# Reading a nanobody interface through its mutants

The target was the MTTase N-terminal domain of tRNA-2-methylthio-N(6)-dimethylallyladenosine synthase from Citrifermentans bemidjiense.

Target sequence: KKLYLETFGCQMNVSDSEKIVTLMKGMGYQQTQDPVDADLVLLNTCSIRATAEQRVYGHLGKFKSIKKTKPGLIIGVGGCVAQQEGEKLLKKAPFVNLVFGTHNLHLLQGMVAAAEE

Starting nanobody, numbered sequentially rather than by an antibody scheme: QVQLVESGGGLVQPGGSLRLSCAASGFAFDDPNVPLSGWFRQAPGQGLEAVAAIFRRRGRIYYADSVKGRFTISRDNSKNTLYLQMNSLRAEDTAVYYCAALRLTGSPRFRFESYWGQGTLVTVSS

All structures and binding effects here are model predictions, and experiments might show something different.

## 1. L36T

In the binder's CDR1 loop, L36 rested against target helix residues Q109 and G110. One would expect the L36T mutant to bind more weakly than the starting sequence. Threonine reached G110 but not Q109, and binder P35 and F40 also lost contacts. Its shorter, β-branched side chain probably covered the helix less well. The start remained the parent sequence, the best design so far and the basis for the next mutant.

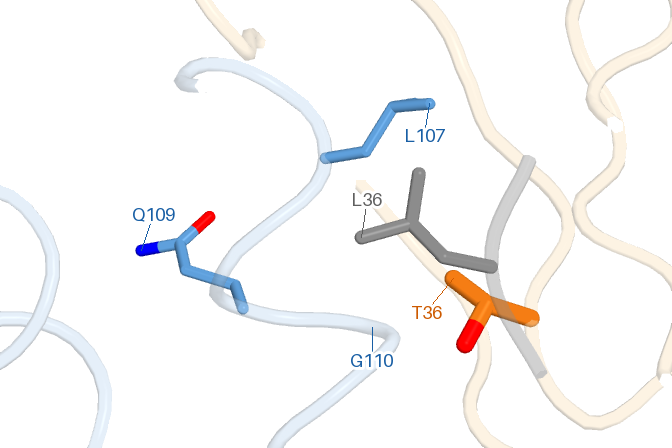
L36T beside target L107, Q109 and G110, with the old side chain in gray, the new one in orange and target residues in blue. These views use one predicted model apiece and draw its polar contacts as dashes; some don't hold up in repeat predictions, and the text doesn't count them.

## 2. F110S

F110, in CDR3, lay against target N97, A114 and A115 and shared a backbone hydrogen bond with N97. In the predictions, F110S behaved as a severely compromised binder. It could not be placed reliably on the target, leaving no new contacts to interpret. In this parent sequence, the ring may have helped seat the loop.

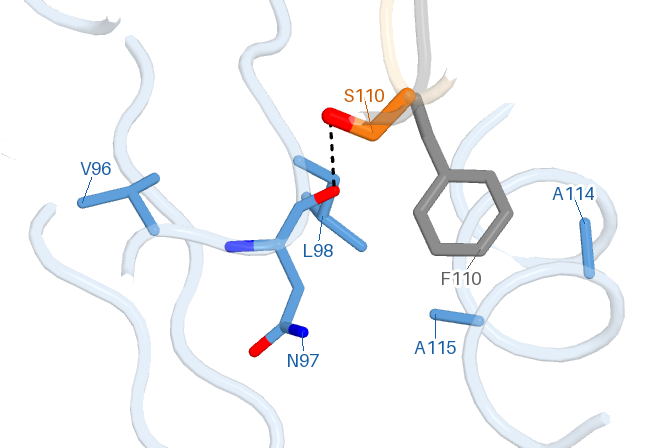
F110S with target V96, N97, L98, A114 and A115.

## 3. F55I

The CDR2 residue F55 covered target Q109, G110 and A113. Following F55I, the complex showed improved predicted binding, and this mutant became the parent sequence. Isoleucine touched only Q109, so added contact did not explain the gain. A compact aliphatic side chain may have fitted beside the helix more comfortably than a ring.

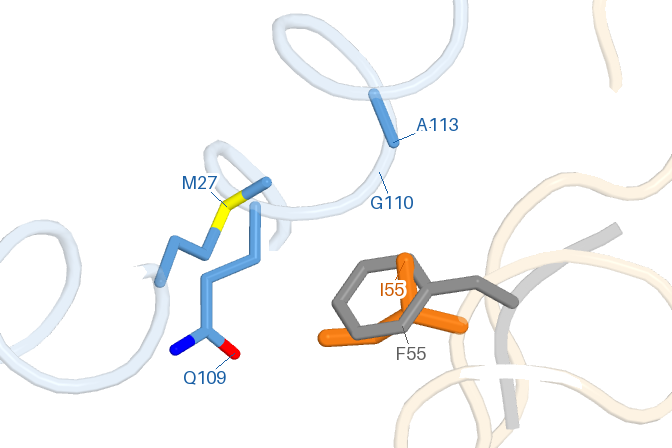
F55I with target M27, Q109, G110 and A113.

## 4. A28T

A28, in CDR1, had no lasting contact with the target. The binder with A28T was predicted to be comparable to the parent sequence, which stayed in place. Threonine made no steady contact either, probably explaining the indifference, although some contacts shifted in the other loops.

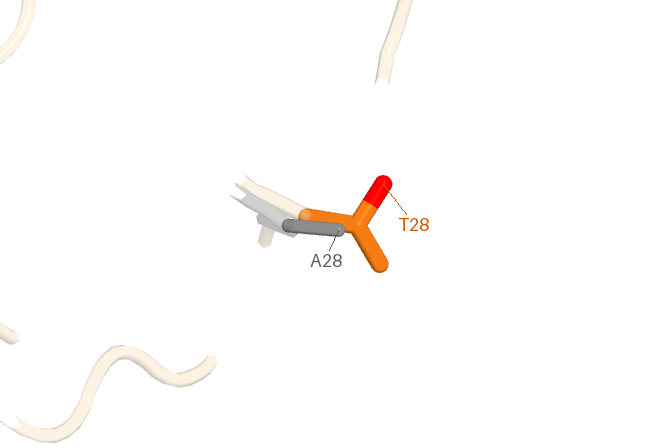
A28T, with no target residue near enough to be drawn.

## 5. Y62S

Y62, in CDR2, leaned on target G26 and Q109. Think of Y62S as a neutral change for predicted binding, and one that was not kept. Serine hydrogen-bonded to Q109, while binder R57 settled against target A113, E116 and E117. These additions may have offset the missing ring.

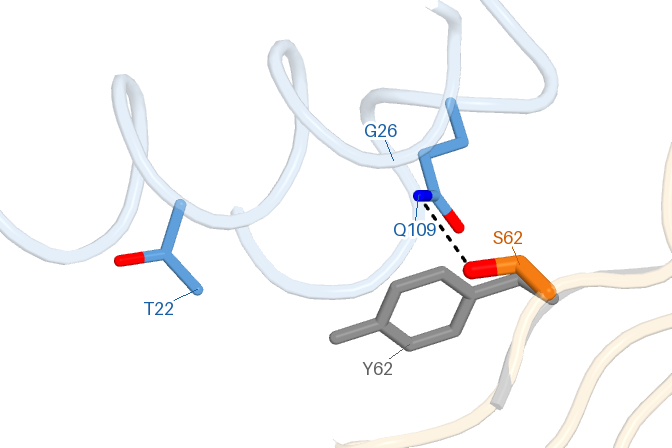
Y62S with target T22, G26 and Q109.

## 6. R111P

In CDR3, R111 formed a salt bridge with target E87 and touched L90. One would expect R111P to bind far more weakly than the parent sequence. No dependable bound arrangement emerged. Proline removes the charge, but it also restricts the backbone and lacks an amide hydrogen, so it may have distorted the whole loop.

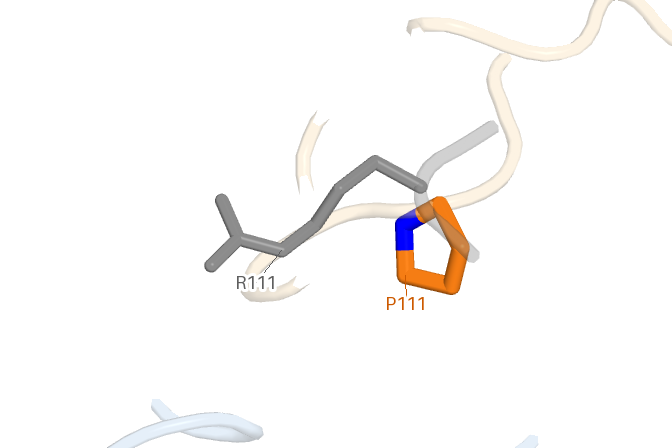
R111P, with the old binder laid onto the new pose and no target residue near enough to be drawn.

## 7. L36Q/F110L

In the parent sequence, binder L36 touched target L107, Q109 and G110, while binder F110 touched A114 and A115. The L36Q/F110L mutant behaved as a slightly improved binder in the predictions, and both changes were carried forward.

Glutamine stayed against L107 and G110 and added a hydrogen bond to the G110 backbone, which glycine's lack of a side chain leaves accessible. Leucine preserved the contacts with both alanines. The new bond was a plausible contributor, but neither change was tested alone.

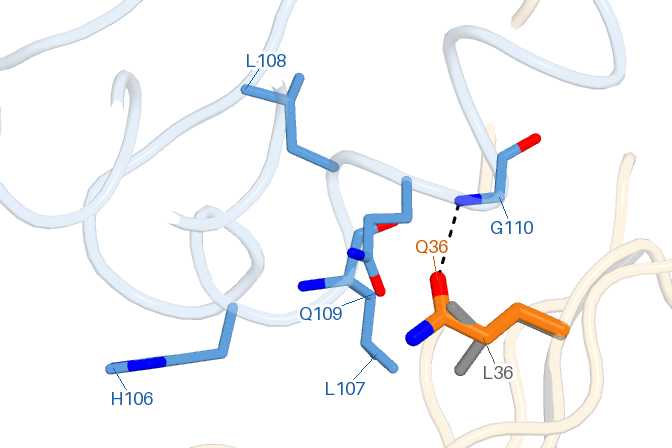
L36Q with target H106, L107, L108, Q109 and G110.

## 8. R56G

R56, in CDR2, lay against target E117 and formed a salt bridge with it. Following R56G, modelled binding was essentially unchanged, and the parent sequence was retained. Glycine only grazed target A113, while binder R60 gained a hydrogen bond to the backbone of target G26. The salt bridge apparently contributed little, as is common where water competes for the charges.

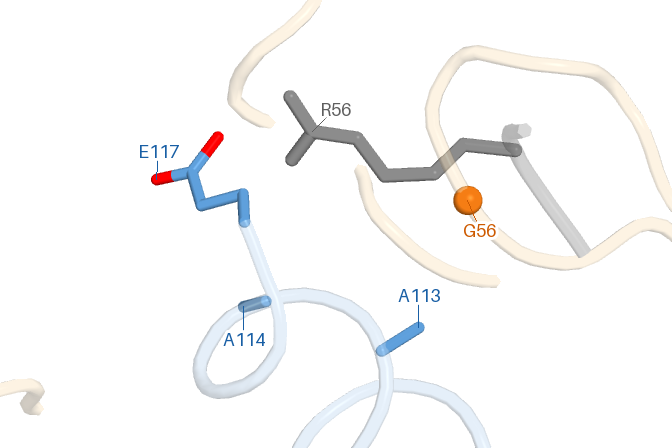
R56G with target A113, A114 and E117.

## 9. L110D

Binder L110 sat against target A114 and A115. The binder with L110D was predicted to match the parent sequence and was not kept. Aspartate merely brushed target L90, and the bridge from binder R111 to target E87 disappeared. However, binder R109 gained hydrogen bonds to the backbone of target P94 and V96, which may have compensated.

Given the earlier serine result, tolerance at binder position 110 seemed to depend on the particular replacement or the surrounding sequence.

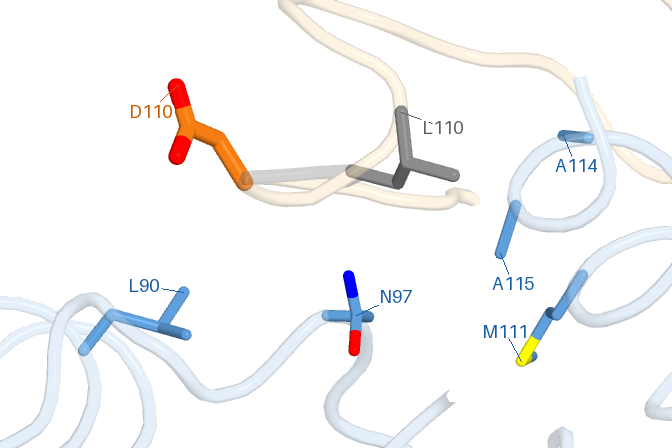
L110D with target L90, N97, M111, A114 and A115.

## 10. R56N

R56N put a short, neutral amide in place of the arginine paired with target E117. The change was neutral for predicted binding, so arginine stayed. Asparagine made only glancing contact with target A113 and E117, and binder R109 again bonded to the target backbone. Like glycine, it suggested that this charge pair was dispensable.

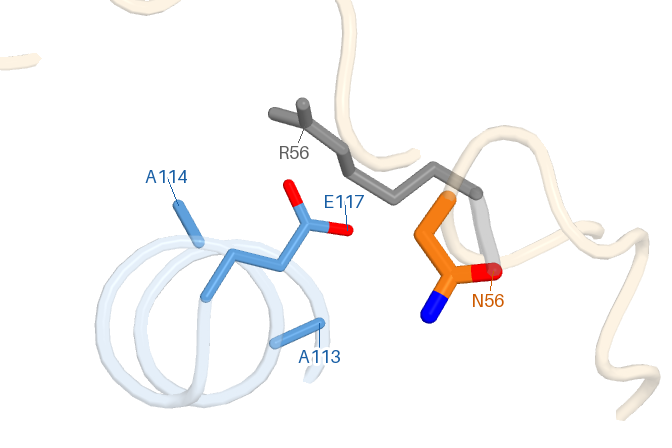
R56N with target A113, A114 and E117.

## 11. P35E

P35, in CDR1, rested on target G110 and A114. One would expect P35E to bind about as tightly as the parent sequence, which was retained. Glutamate touched the same residues, and binder R58 gained a salt bridge with target E117. Proline's rigid ring was apparently not required for this contact.

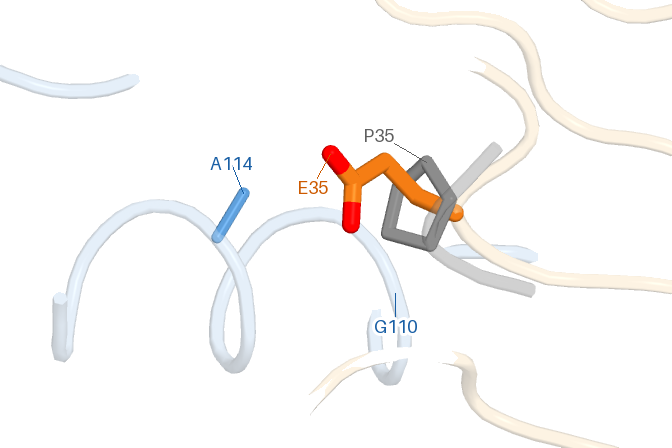
P35E with target G110 and A114.

## 12. I55L

Binder I55 now touched target M27 and Q109. In the predictions, I55L behaved as a binder equivalent to the parent sequence, and it was not adopted. Leucine kept both contacts, suggesting that either aliphatic shape suited the site. The bridge between binder R111 and target E87 again vanished without an evident penalty.

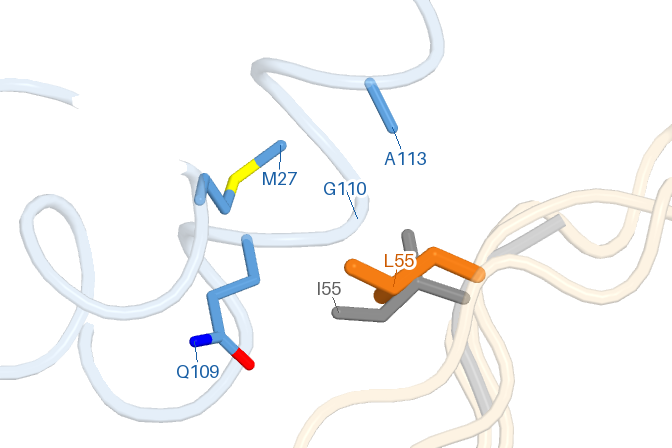
I55L with target M27, Q109, G110 and A113.

## 13. L110Y

L110Y returned an aromatic ring to the CDR3 position where leucine met target A114 and A115. Following this change, the complex showed about the same predicted binding, and leucine stayed. Tyrosine kept those contacts and also reached target N97 and L98, while binder R109 lost touch with target L90. The wider footprint brought no clear benefit, perhaps because the loop traded one contact for another.

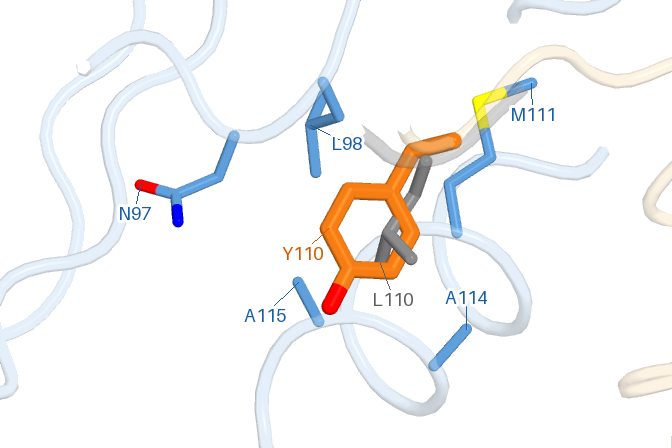
L110Y with target N97, L98, M111, A114 and A115.

## 14. N33D/S107T

Neither N33 in CDR1 nor S107 in CDR3 touched the target consistently. The binder with N33D/S107T was computed to be comparable to the parent sequence, and neither change was kept. The new residues also lacked steady contacts, so these modest substitutions probably had little to act on.

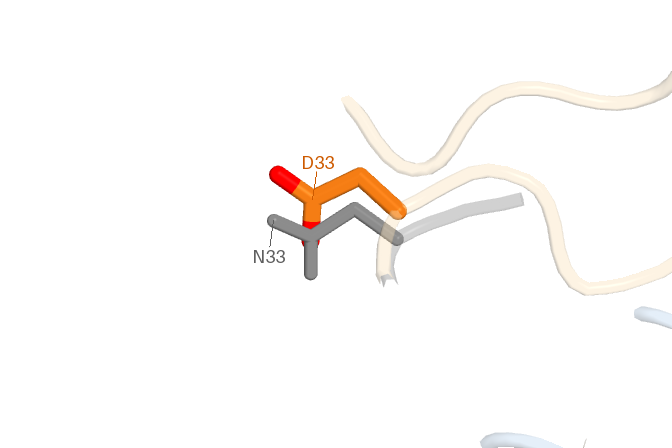
N33D, with no target residue near enough to be drawn.

## 15. F112W

F112, in CDR3, pressed against target M111 and A114. Think of F112W as a predicted upgrade to binding, which made it the new parent sequence. Tryptophan kept both contacts and added a hydrogen bond from its backbone to target N104. Binder R109 also met target N97 and bonded to the backbone of P94 and V96.

The larger ring may have filled this hydrophobic patch better and reseated the loop. The R109 bonds had also appeared in neutral mutants, so they were unlikely to be the whole explanation.

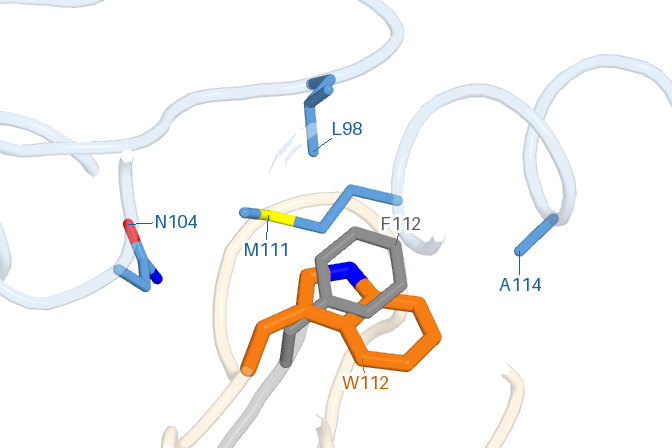
F112W with target L98, N104, M111 and A114.

## 16. P35Q/R60S

Binder P35 touched target G110, while R60 in CDR2 formed a salt bridge with target E116 and sat near the like charge of target K1. One would expect P35Q/R60S to bind far more weakly than the parent sequence. The mutant had no convincing placement on the target. The earlier tolerance of P35E cast some suspicion on R60S, but glutamine or the combination could also have been responsible.

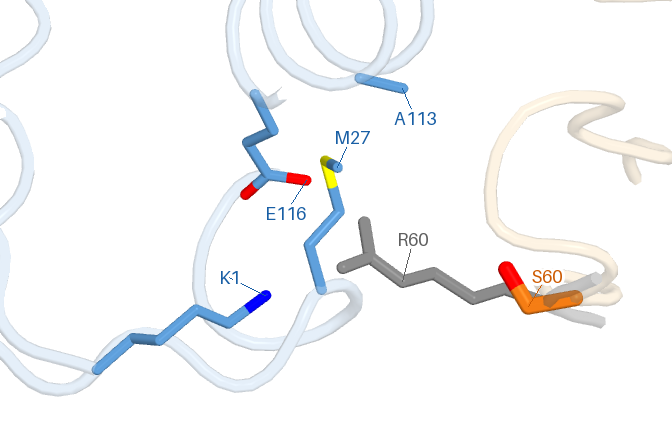
R60S with target K1, M27, A113 and E116.

## 17. Q36Y

Binder Q36 lay against target L107 and G110 and hydrogen-bonded to the G110 backbone. Q36Y behaved as a severely compromised binder in the predictions and was dropped. Tyrosine touched L107, Q109 and G110, but exchanged the backbone bond for one to Q109. Binder R109 also lost its contacts with target L90 and V96. The bulky ring may have shifted the binder on the helix, disturbing CDR3 as well.

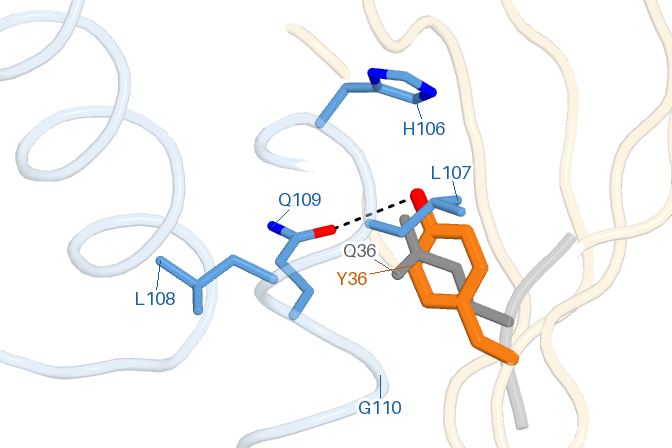
Q36Y with target H106, L107, L108, Q109 and G110.

## What this target wants from a binder

The best design was mutant 15, which carried L36Q/F55I/F110L/F112W. It was predicted to bind far better than the start, with a confidently modelled interface.

Final sequence: QVQLVESGGGLVQPGGSLRLSCAASGFAFDDPNVPQSGWFRQAPGQGLEAVAAIIRRRGRIYYADSVKGRFTISRDNSKNTLYLQMNSLRAEDTAVYYCAALRLTGSPRLRWESYWGQGTLVTVSS

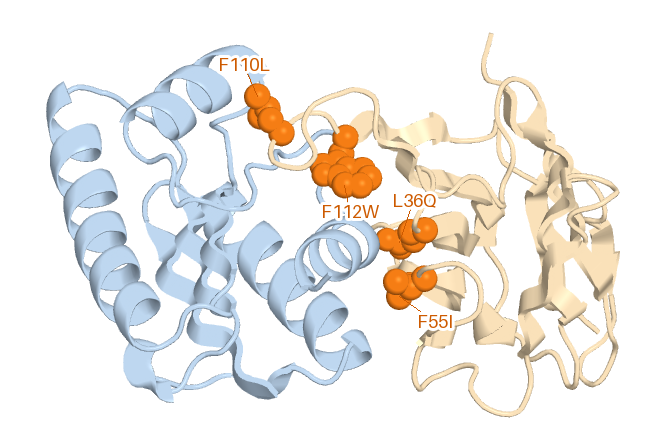
The final complex, with the target in pale blue, the binder in pale orange and side chains that differ from the start as orange spheres.

The predictions favor a largely hydrophobic surface against the target stretch from H106 to A114. In the final design, binder framework residues F40, L48 and W116 gathered around target H106, and binder L102 covered L107, G110 and M111, although none of these binder positions was varied. Among those that were, the predictions favor tryptophan at 112 against target M111 and A114, and isoleucine or leucine at 55 beside Q109. Position 36 suits a medium-sized side chain, either leucine or a glutamine able to reach the backbone of target G110.

CDR3 extended the interface, with binder R109 hydrogen-bonding to the backbone of target P94, V96 and V99. Binder position 110 accepted leucine, tyrosine or aspartate in a later parent sequence, and the substitutions at 28, 33, 56 and 107 made little difference. The salt bridges to target E117 and E87 could each be lost with little predicted effect.

The predictions argue against threonine and especially tyrosine at binder position 36, proline at 111, the P35Q/R60S pair and, at least in the starting sequence, serine at 110.